# Fitting a nanobody to an ImmA/IrrE metallo-endopeptidase

How do we cover a protein surface where greasy side chains sit among polar ones? Burying hydrocarbon is generally favorable, but an amide or a carboxylate that loses its water needs a new partner. That is the problem posed by our site, a patch of helices and loops on an ImmA/IrrE family metallo-endopeptidase from Micrococcaceae.

Here is the target: MFDPWAIIGANPWIEIHHVRMPEGKPGATDGQRIIWLDERLTARERRCVLTHELIHLQYEHSECQAPKVERRVRTETSHLLIPWPELAKVQIADLSSLAEELNVTVQVLEDRLFALSPLEVDLLRERGVTISSDVSW

And here is our starting nanobody: EVQLVESGGGLVQPGRSLTLSCAASGFDVSRWYMGWYRQAPGKQRELVAAIWGSYINYADSVKGRFTISRDNAKNSIYLQMNSLRPEDTALYYCARSRFGGVDLSSNVWGQGTQVTVSS

Modelled complex:
Amino acid sequence: MFDPWAIIGANPWIEIHHVRMPEGKPGATDGQRIIWLDERLTARERRCVLTHELIHLQYEHSECQAPKVERRVRTETSHLLIPWPELAKVQIADLSSLAEELNVTVQVLEDRLFALSPLEVDLLRERGVTISSDVSW
Amino acid sequence: EVQLVESGGGLVQPGRSLTLSCAASGFDVSRWYMGWYRQAPGKQRELVAAIWGSYINYADSVKGRFTISRDNAKNSIYLQMNSLRPEDTALYYCARSRFGGVDLSSNVWGQGTQVTVSS
Repeated sequence: MFDPWAIIGANPWIEIHHVRMPEGKPGATDGQRIIWLDERLTARERRCVLTHELIHLQYEHSECQAPKVERRVRTETSHLLIPWPELAKVQIADLSSLAEELNVTVQVLEDRLFALSPLEVDLLRERGVTISSDVSW
Repeated sequence: EVQLVESGGGLVQPGRSLTLSCAASGFDVSRWYMGWYRQAPGKQRELVAAIWGSYINYADSVKGRFTISRDNAKNSIYLQMNSLRPEDTALYYCARSRFGGVDLSSNVWGQGTQVTVSS
């Protein structure tokens, strides 16, 4: 299972600051070496937010990004945290229980389901799992 | 300008070793997720090994035989390939990549260096 804290440990030049963040902004990065995380995040939320900010840092995103770029980062975050082998094992239809089992937020799980390929959808349907791949989530 | 230049490819017999080198310019390799990829004829390009700081990852097919390393002073990464097999025959690419690596089109690629393992 992916652990973004292993990346931080392997790259000590990346500075993590746990601070009180503005409402609606659980994390940020300067796109260079600093990541800020809201000190109120749970461990599961922090795992997801840190992964998201690490991807922004890799892209050297130092400013707010356009919605299309943010969607791309969200998609990459969801694939990294929920690789196909982990998703392929589950039978749970309840999103909250599945997100807890995968150690992610519901938002990350929804992003992963939105990004399902036609092949992945077919494979899940063959197992009797009903998952919507449209934008109505 | 960001550039990656691979070297060290060649024709070798099975069981022998090669070291590939990738010299980078225009950025600091120690700050990036760097990778070696390979593409055999008729196949898709695949990750072989990656390094980011001290974080290292290998494809299952090369674990125990290949070793990725970095020399920060030379701004270079290397791939030590031991116990080479005919199925390792491919064009090998150095890349400035991303962990998670879903979209390879955003990588910065070198030109590639050919490795041929044949009797």

The structures are computed rather than measured, so take every effect on binding as a prediction. Numbering runs sequentially along each chain, without an antibody scheme.

All three of the binder's recognition loops reach the target. CDR1 meets the target's Trp13 and Glu60, CDR2 covers Ile7, Ala10, Asn11 and Gln58, and CDR3 reaches Tyr59, His79 and a largely nonpolar cluster. Each trial makes an edit to the best design so far, which we call the incumbent.

## Trial 1: Lysine in place of Arg31

Lysine in place of Arg31, in CDR1, is predicted to render the binder less potent. The arginine lies against the target's Trp13, while the variant cannot be placed reliably on the target. Both side chains are positive, so we can infer that charge alone is insufficient. Arginine's flat guanidinium group may suit the indole ring better, and it stays.

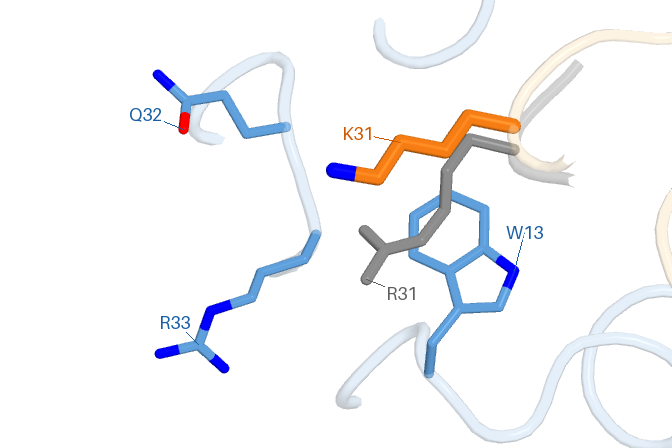
Lysine (orange) in place of Arg31 (gray), with the target's Trp13, Gln32 and Arg33 in blue. Dashes in these pictures mark polar contacts in a single prediction; only those that persist from model to model count as bonds in the text.

## Trial 2: Alanine in place of Asp103

Alanine in place of Asp103 yields a binder expected to grip less firmly than the incumbent. This CDR3 aspartate has no consistent partner on the target, and the variant's position is uncertain, so contacts do not explain the loss. We keep the aspartate.

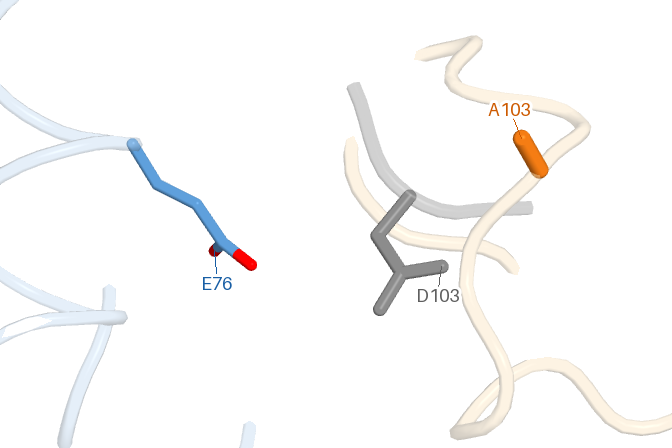
Alanine in place of Asp103, overlaid on the earlier design's pose, with the target's Glu76.

## Trial 3: Phenylalanine in place of Tyr55

With phenylalanine in place of Tyr55, the modeled bond with the target is far weaker than the incumbent's. This CDR2 tyrosine rests on the target's helical Ile7. The edit removes only a hydroxyl, yet no dependable binding arrangement emerges. The hydroxyl seems to matter, although a nonpolar contact cannot tell us why. Tyrosine stays.

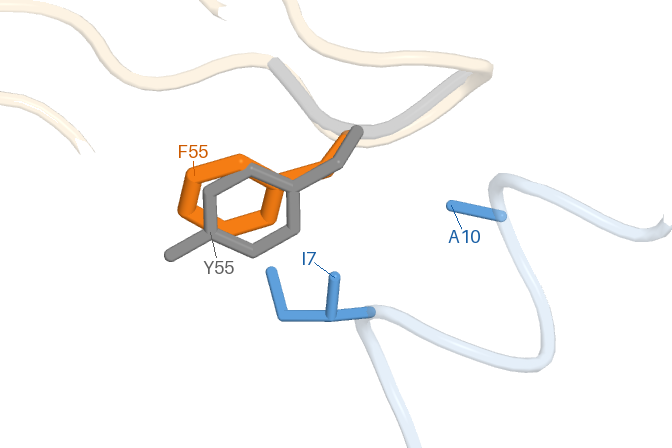
Phenylalanine in place of Tyr55, overlaid on the earlier design's pose, with the target's Ile7 and Ala10.

## Trial 4: Alanine in place of Ser30

Judged against the incumbent, alanine in place of Ser30 confers essentially no change in predicted binding. Either residue at this CDR1 position only grazes the target's Asn11 and Trp13, which suggests that the serine hydroxyl contributes little. With nothing gained, we retain serine.

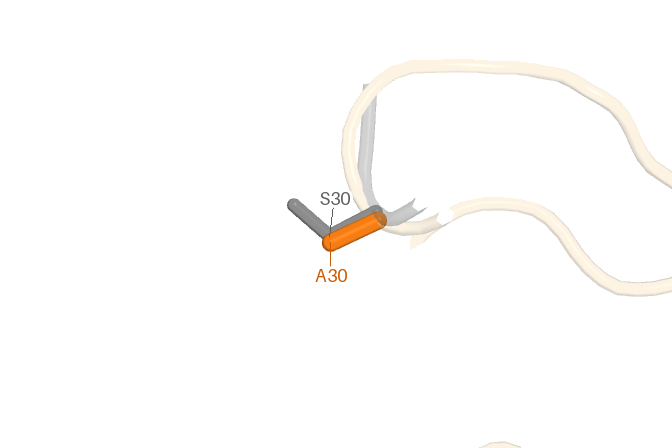
Alanine in place of Ser30, with no target residue near enough to draw.

## Trial 5: Proline in place of Arg98

If we put proline in place of Arg98, the nanobody is predicted to bind far worse. From CDR3, the arginine both leans on the target's Tyr59 and hydrogen-bonds to it. Proline cannot donate a hydrogen bond, and it also restricts the backbone. Either could matter, but the variant's complex is too uncertain to separate them. We keep arginine.

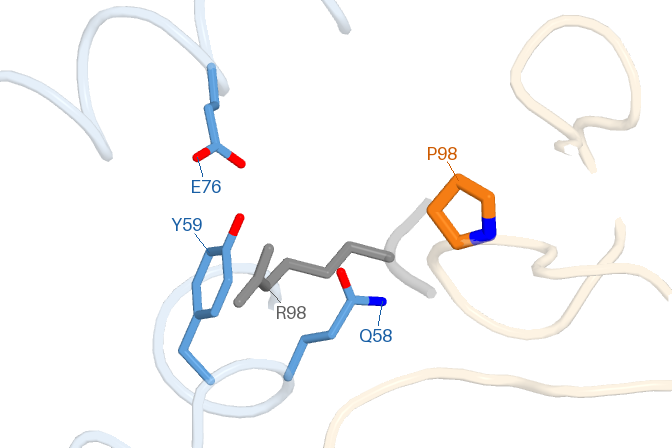
Proline in place of Arg98, with the target's Gln58, Tyr59 and Glu76.

## Trial 6: Aspartate in place of Ser97

With aspartate in place of Ser97, engagement with the target is expected to fade. This CDR3 serine only brushes the target's Gln58, and we have no trustworthy contacts for the aspartate. Perhaps a larger, charged group disturbs the loop, but that is conjecture. The incumbent stands.

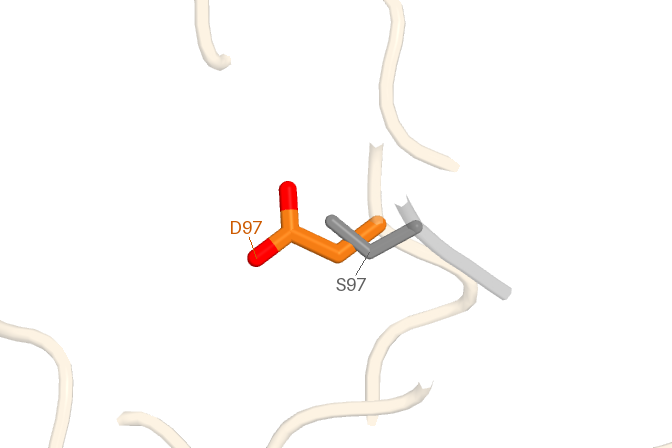
Aspartate in place of Ser97, with no target residue near enough to draw.

## Trial 7: Leucine in place of Arg31

Leucine in place of Arg31 renders the binder far less potent in the prediction. Leucine might seem a reasonable partner for the target's Trp13, where the arginine rests, but the variant finds no clear seat. Together with lysine, it suggests that this CDR1 position benefits from arginine's combination of reach, flatness and charge. Arginine remains.

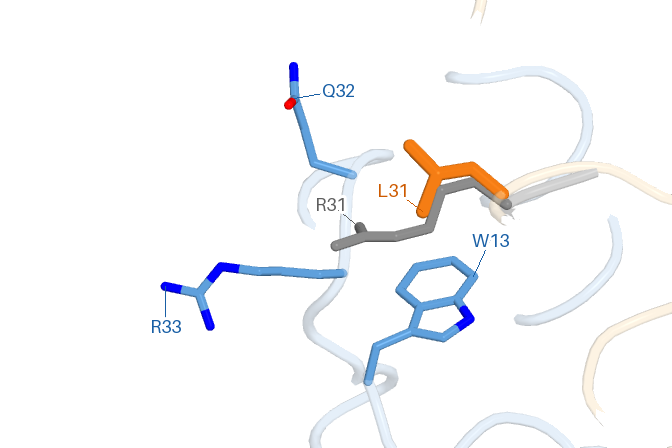
Leucine in place of Arg31, overlaid on the earlier design's pose, with the target's Trp13, Gln32 and Arg33.

## Trial 8: Asparagine in place of Gly53

Asparagine in place of Gly53 yields a binder predicted to grip much less firmly than the incumbent. The glycine's backbone hydrogen-bonds to the target's Asn11, while the variant's placement is unresolved. Glycine allows close approaches and unusual backbone angles, so a side chain may crowd or reshape this part of CDR2. We keep glycine.

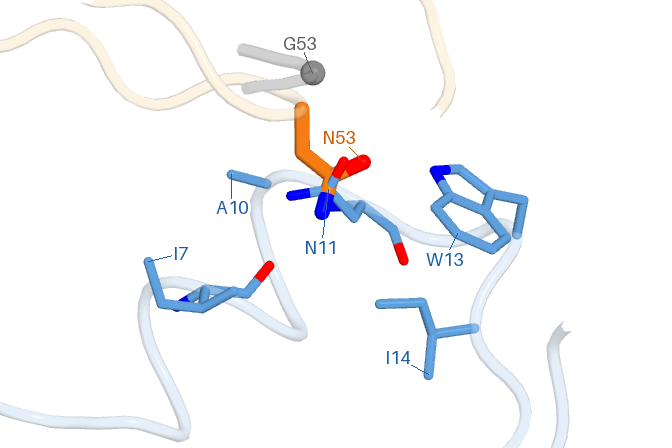
Asparagine in place of Gly53, overlaid on the earlier design's pose, with the target's Ile7, Ala10, Asn11, Trp13 and Ile14.

## Trial 9: Leucine in place of Tyr33

With leucine in place of Tyr33, the computed bond with the target is weaker than the incumbent's. This CDR1 tyrosine makes only glancing contact with the target's Gln58, and the variant cannot be positioned with confidence. So light a contact does not account for the loss. Tyrosine stays.

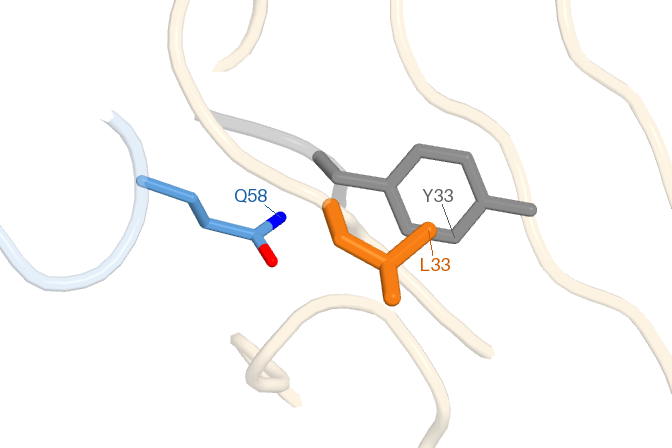
Leucine in place of Tyr33, with the target's Gln58.

## Trial 10: Isoleucine in place of Phe99

Judged against the incumbent, isoleucine in place of Phe99 confers greatly improved predicted binding. The phenylalanine, in CDR3, sits against the target's Phe2, Leu54, Ile55, Gln58 and Leu80. Isoleucine keeps Phe2, Gln58 and Leu80, gives up Leu54 and Ile55, and picks up Ile7. Its backbone also gains a hydrogen bond to Gln58.

Notice how this speaks to our opening problem. A smaller hydrophobic side chain plausibly lets the loop settle where it can both cover nonpolar surface and satisfy an amide. This variant becomes the incumbent.

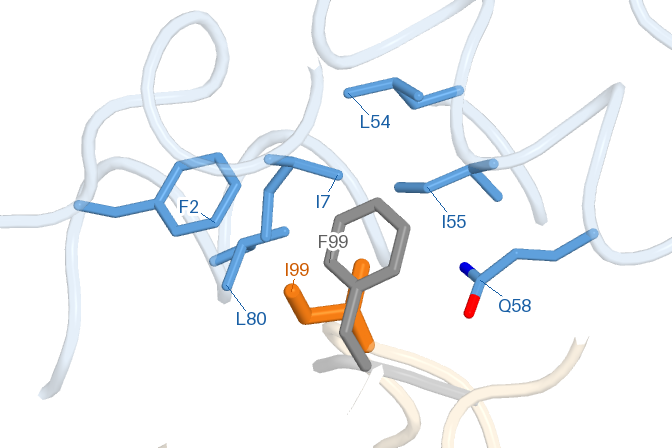
Isoleucine in place of Phe99, with the target's Phe2, Ile7, Leu54, Ile55, Gln58 and Leu80.

## Trial 11: Asparagine in place of Tyr33

If we put asparagine in place of Tyr33, the nanobody is expected to bind worse. Both residues only skim the target's Gln58, but elsewhere the binder's Ile99 loses its contact with the target's Ile7. Since leucine also falls short here, the tyrosine ring may act indirectly by supporting the binding loops. We retain it.

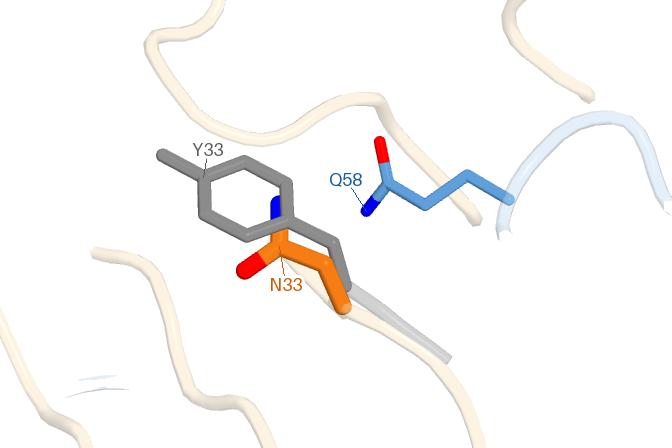
Asparagine in place of Tyr33, with the target's Gln58.

## Trial 12: Valine in place of Arg31

With valine in place of Arg31, predicted engagement fades sharply. The arginine's contact with the target's Trp13 gives way to a complex too uncertain to interpret. Valine is short and uncharged, so the result fits our reading of lysine and leucine at this position. The incumbent is unchanged.

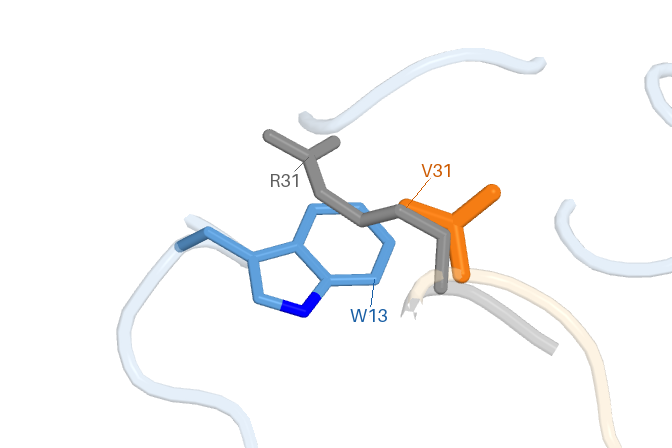
Valine in place of Arg31, with the target's Trp13.

## Trial 13: Leucine in place of Ile99

Leucine in place of Ile99 leaves the binder's predicted potency about the same. Leucine preserves the contacts with the target's Phe2, Ile7 and Leu80, along with the backbone hydrogen bond to Gln58. It no longer presses against Gln58, while the binder's Trp52 gains contact with the target's Trp13. The site appears to accept either branching pattern at this size. Isoleucine carries forward.

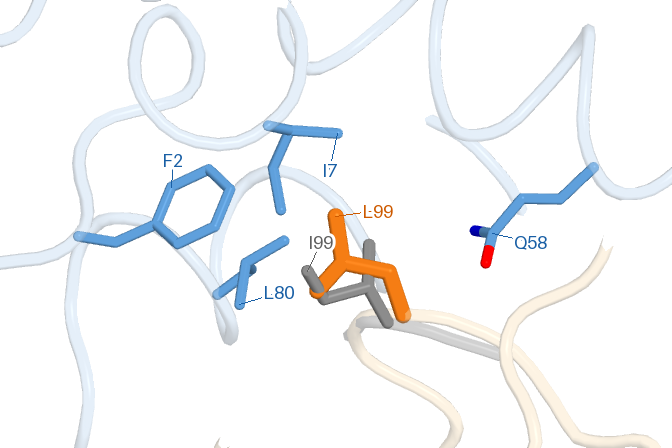
Leucine in place of Ile99, with the target's Phe2, Ile7, Gln58 and Leu80.

## Trial 14: Phenylalanine in place of Ser54

Phenylalanine in place of Ser54 yields a binder whose modeled grip is far looser than the incumbent's. This CDR2 serine nestles against the target's Ala10, and their backbones share a hydrogen bond. The variant has no convincing placement, possibly because a bulky ring prevents such a close approach. Serine stays.

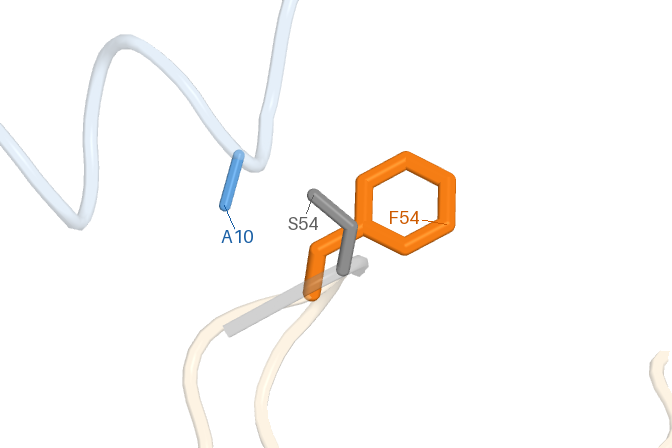
Phenylalanine in place of Ser54, with the target's Ala10.

## Trial 15: Alanine in place of Ile99

With alanine in place of Ile99, the predicted bond with the target is far weaker than the incumbent's. Isoleucine's packing and backbone hydrogen bond disappear, and alanine merely brushes the target's Ile55, Gln58, Glu76 and Leu80.

The binder also shifts. Its Trp52 gains the target's Phe2 and Leu54 but loses both packing and a hydrogen bond with Asn11. Its Tyr55 reaches Phe2 too, and its Trp32 leaves the target's Glu60. A methyl group seems too small to anchor CDR3, so we keep isoleucine.

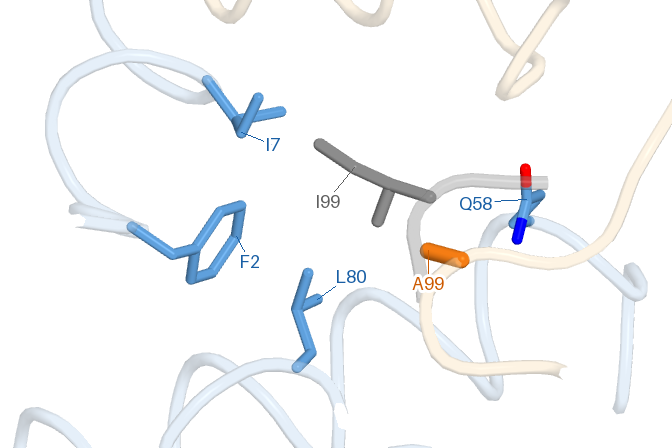
Alanine in place of Ile99, with the target's Phe2, Ile7, Gln58 and Leu80.

## Trial 16: Leucine in place of Ser106

Judged against the incumbent, leucine in place of Ser106 confers improved predicted binding. The serine, in CDR3, has no lasting contact with the target, whereas leucine lies against the target's helical Arg72. Arginine carries its charge at the end of a hydrocarbon stalk, which may give leucine a useful surface to cover. We carry this edit forward.

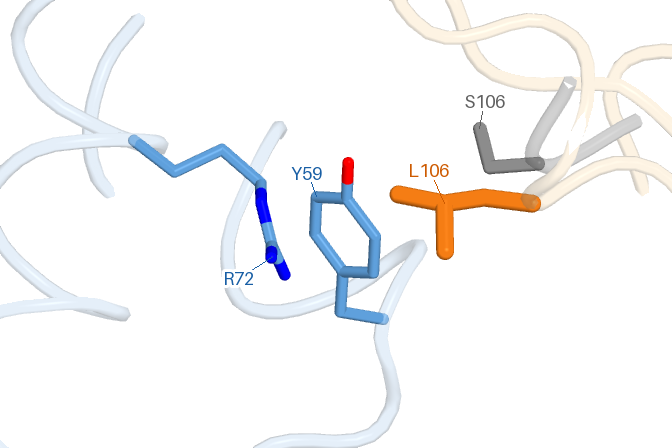
Leucine in place of Ser106, with the target's Tyr59 and Arg72.

## What this target wants from a binder

The best design combines isoleucine in place of Phe99 with leucine in place of Ser106. It is predicted to bind far better than the starting nanobody, although confidence in its modeled interface is only moderate.

Here is its sequence: EVQLVESGGGLVQPGRSLTLSCAASGFDVSRWYMGWYRQAPGKQRELVAAIWGSYINYADSVKGRFTISRDNAKNSIYLQMNSLRPEDTALYYCARSRIGGVDLSLNVWGQGTQVTVSS

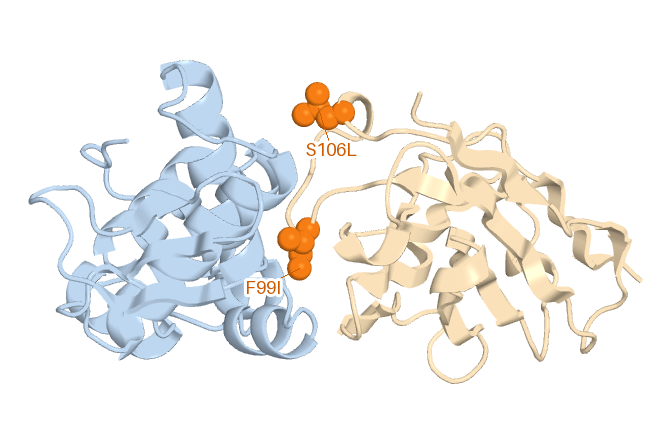
The whole final complex, with the target pale blue, the binder pale orange, and the changed side chains, Ile99 and Leu106, as orange spheres.

In CDR3, the predictions favor a medium-sized aliphatic residue at position 99, covering the target's Phe2, Ile7 and Leu80 while its backbone bonds to Gln58. Isoleucine and leucine serve about equally. They also favor leucine at 106, against the target's Arg72, and arginine at 98, which in the final model hydrogen-bonds to the target's Tyr59 and forms a salt bridge with Glu76.

In CDR2, they favor the small Gly53 and Ser54, whose backbones bond to the target's Asn11 and Ala10, and Tyr55 over the target's Ala6 and Ile7. In CDR1, they favor Arg31 against the target's Trp13. The binder's Trp32 and Trp52 also carry contacts, though neither is tested by an edit.

The predictions argue against alanine or phenylalanine at 99, proline at 98, added bulk at 53 or 54, removing the hydroxyl at 55, and lysine, leucine or valine at 31. They also counsel care with the binder's Tyr33, Ser97 and Asp103: these make little or no contact with the target, yet every replacement tried there weakens predicted binding.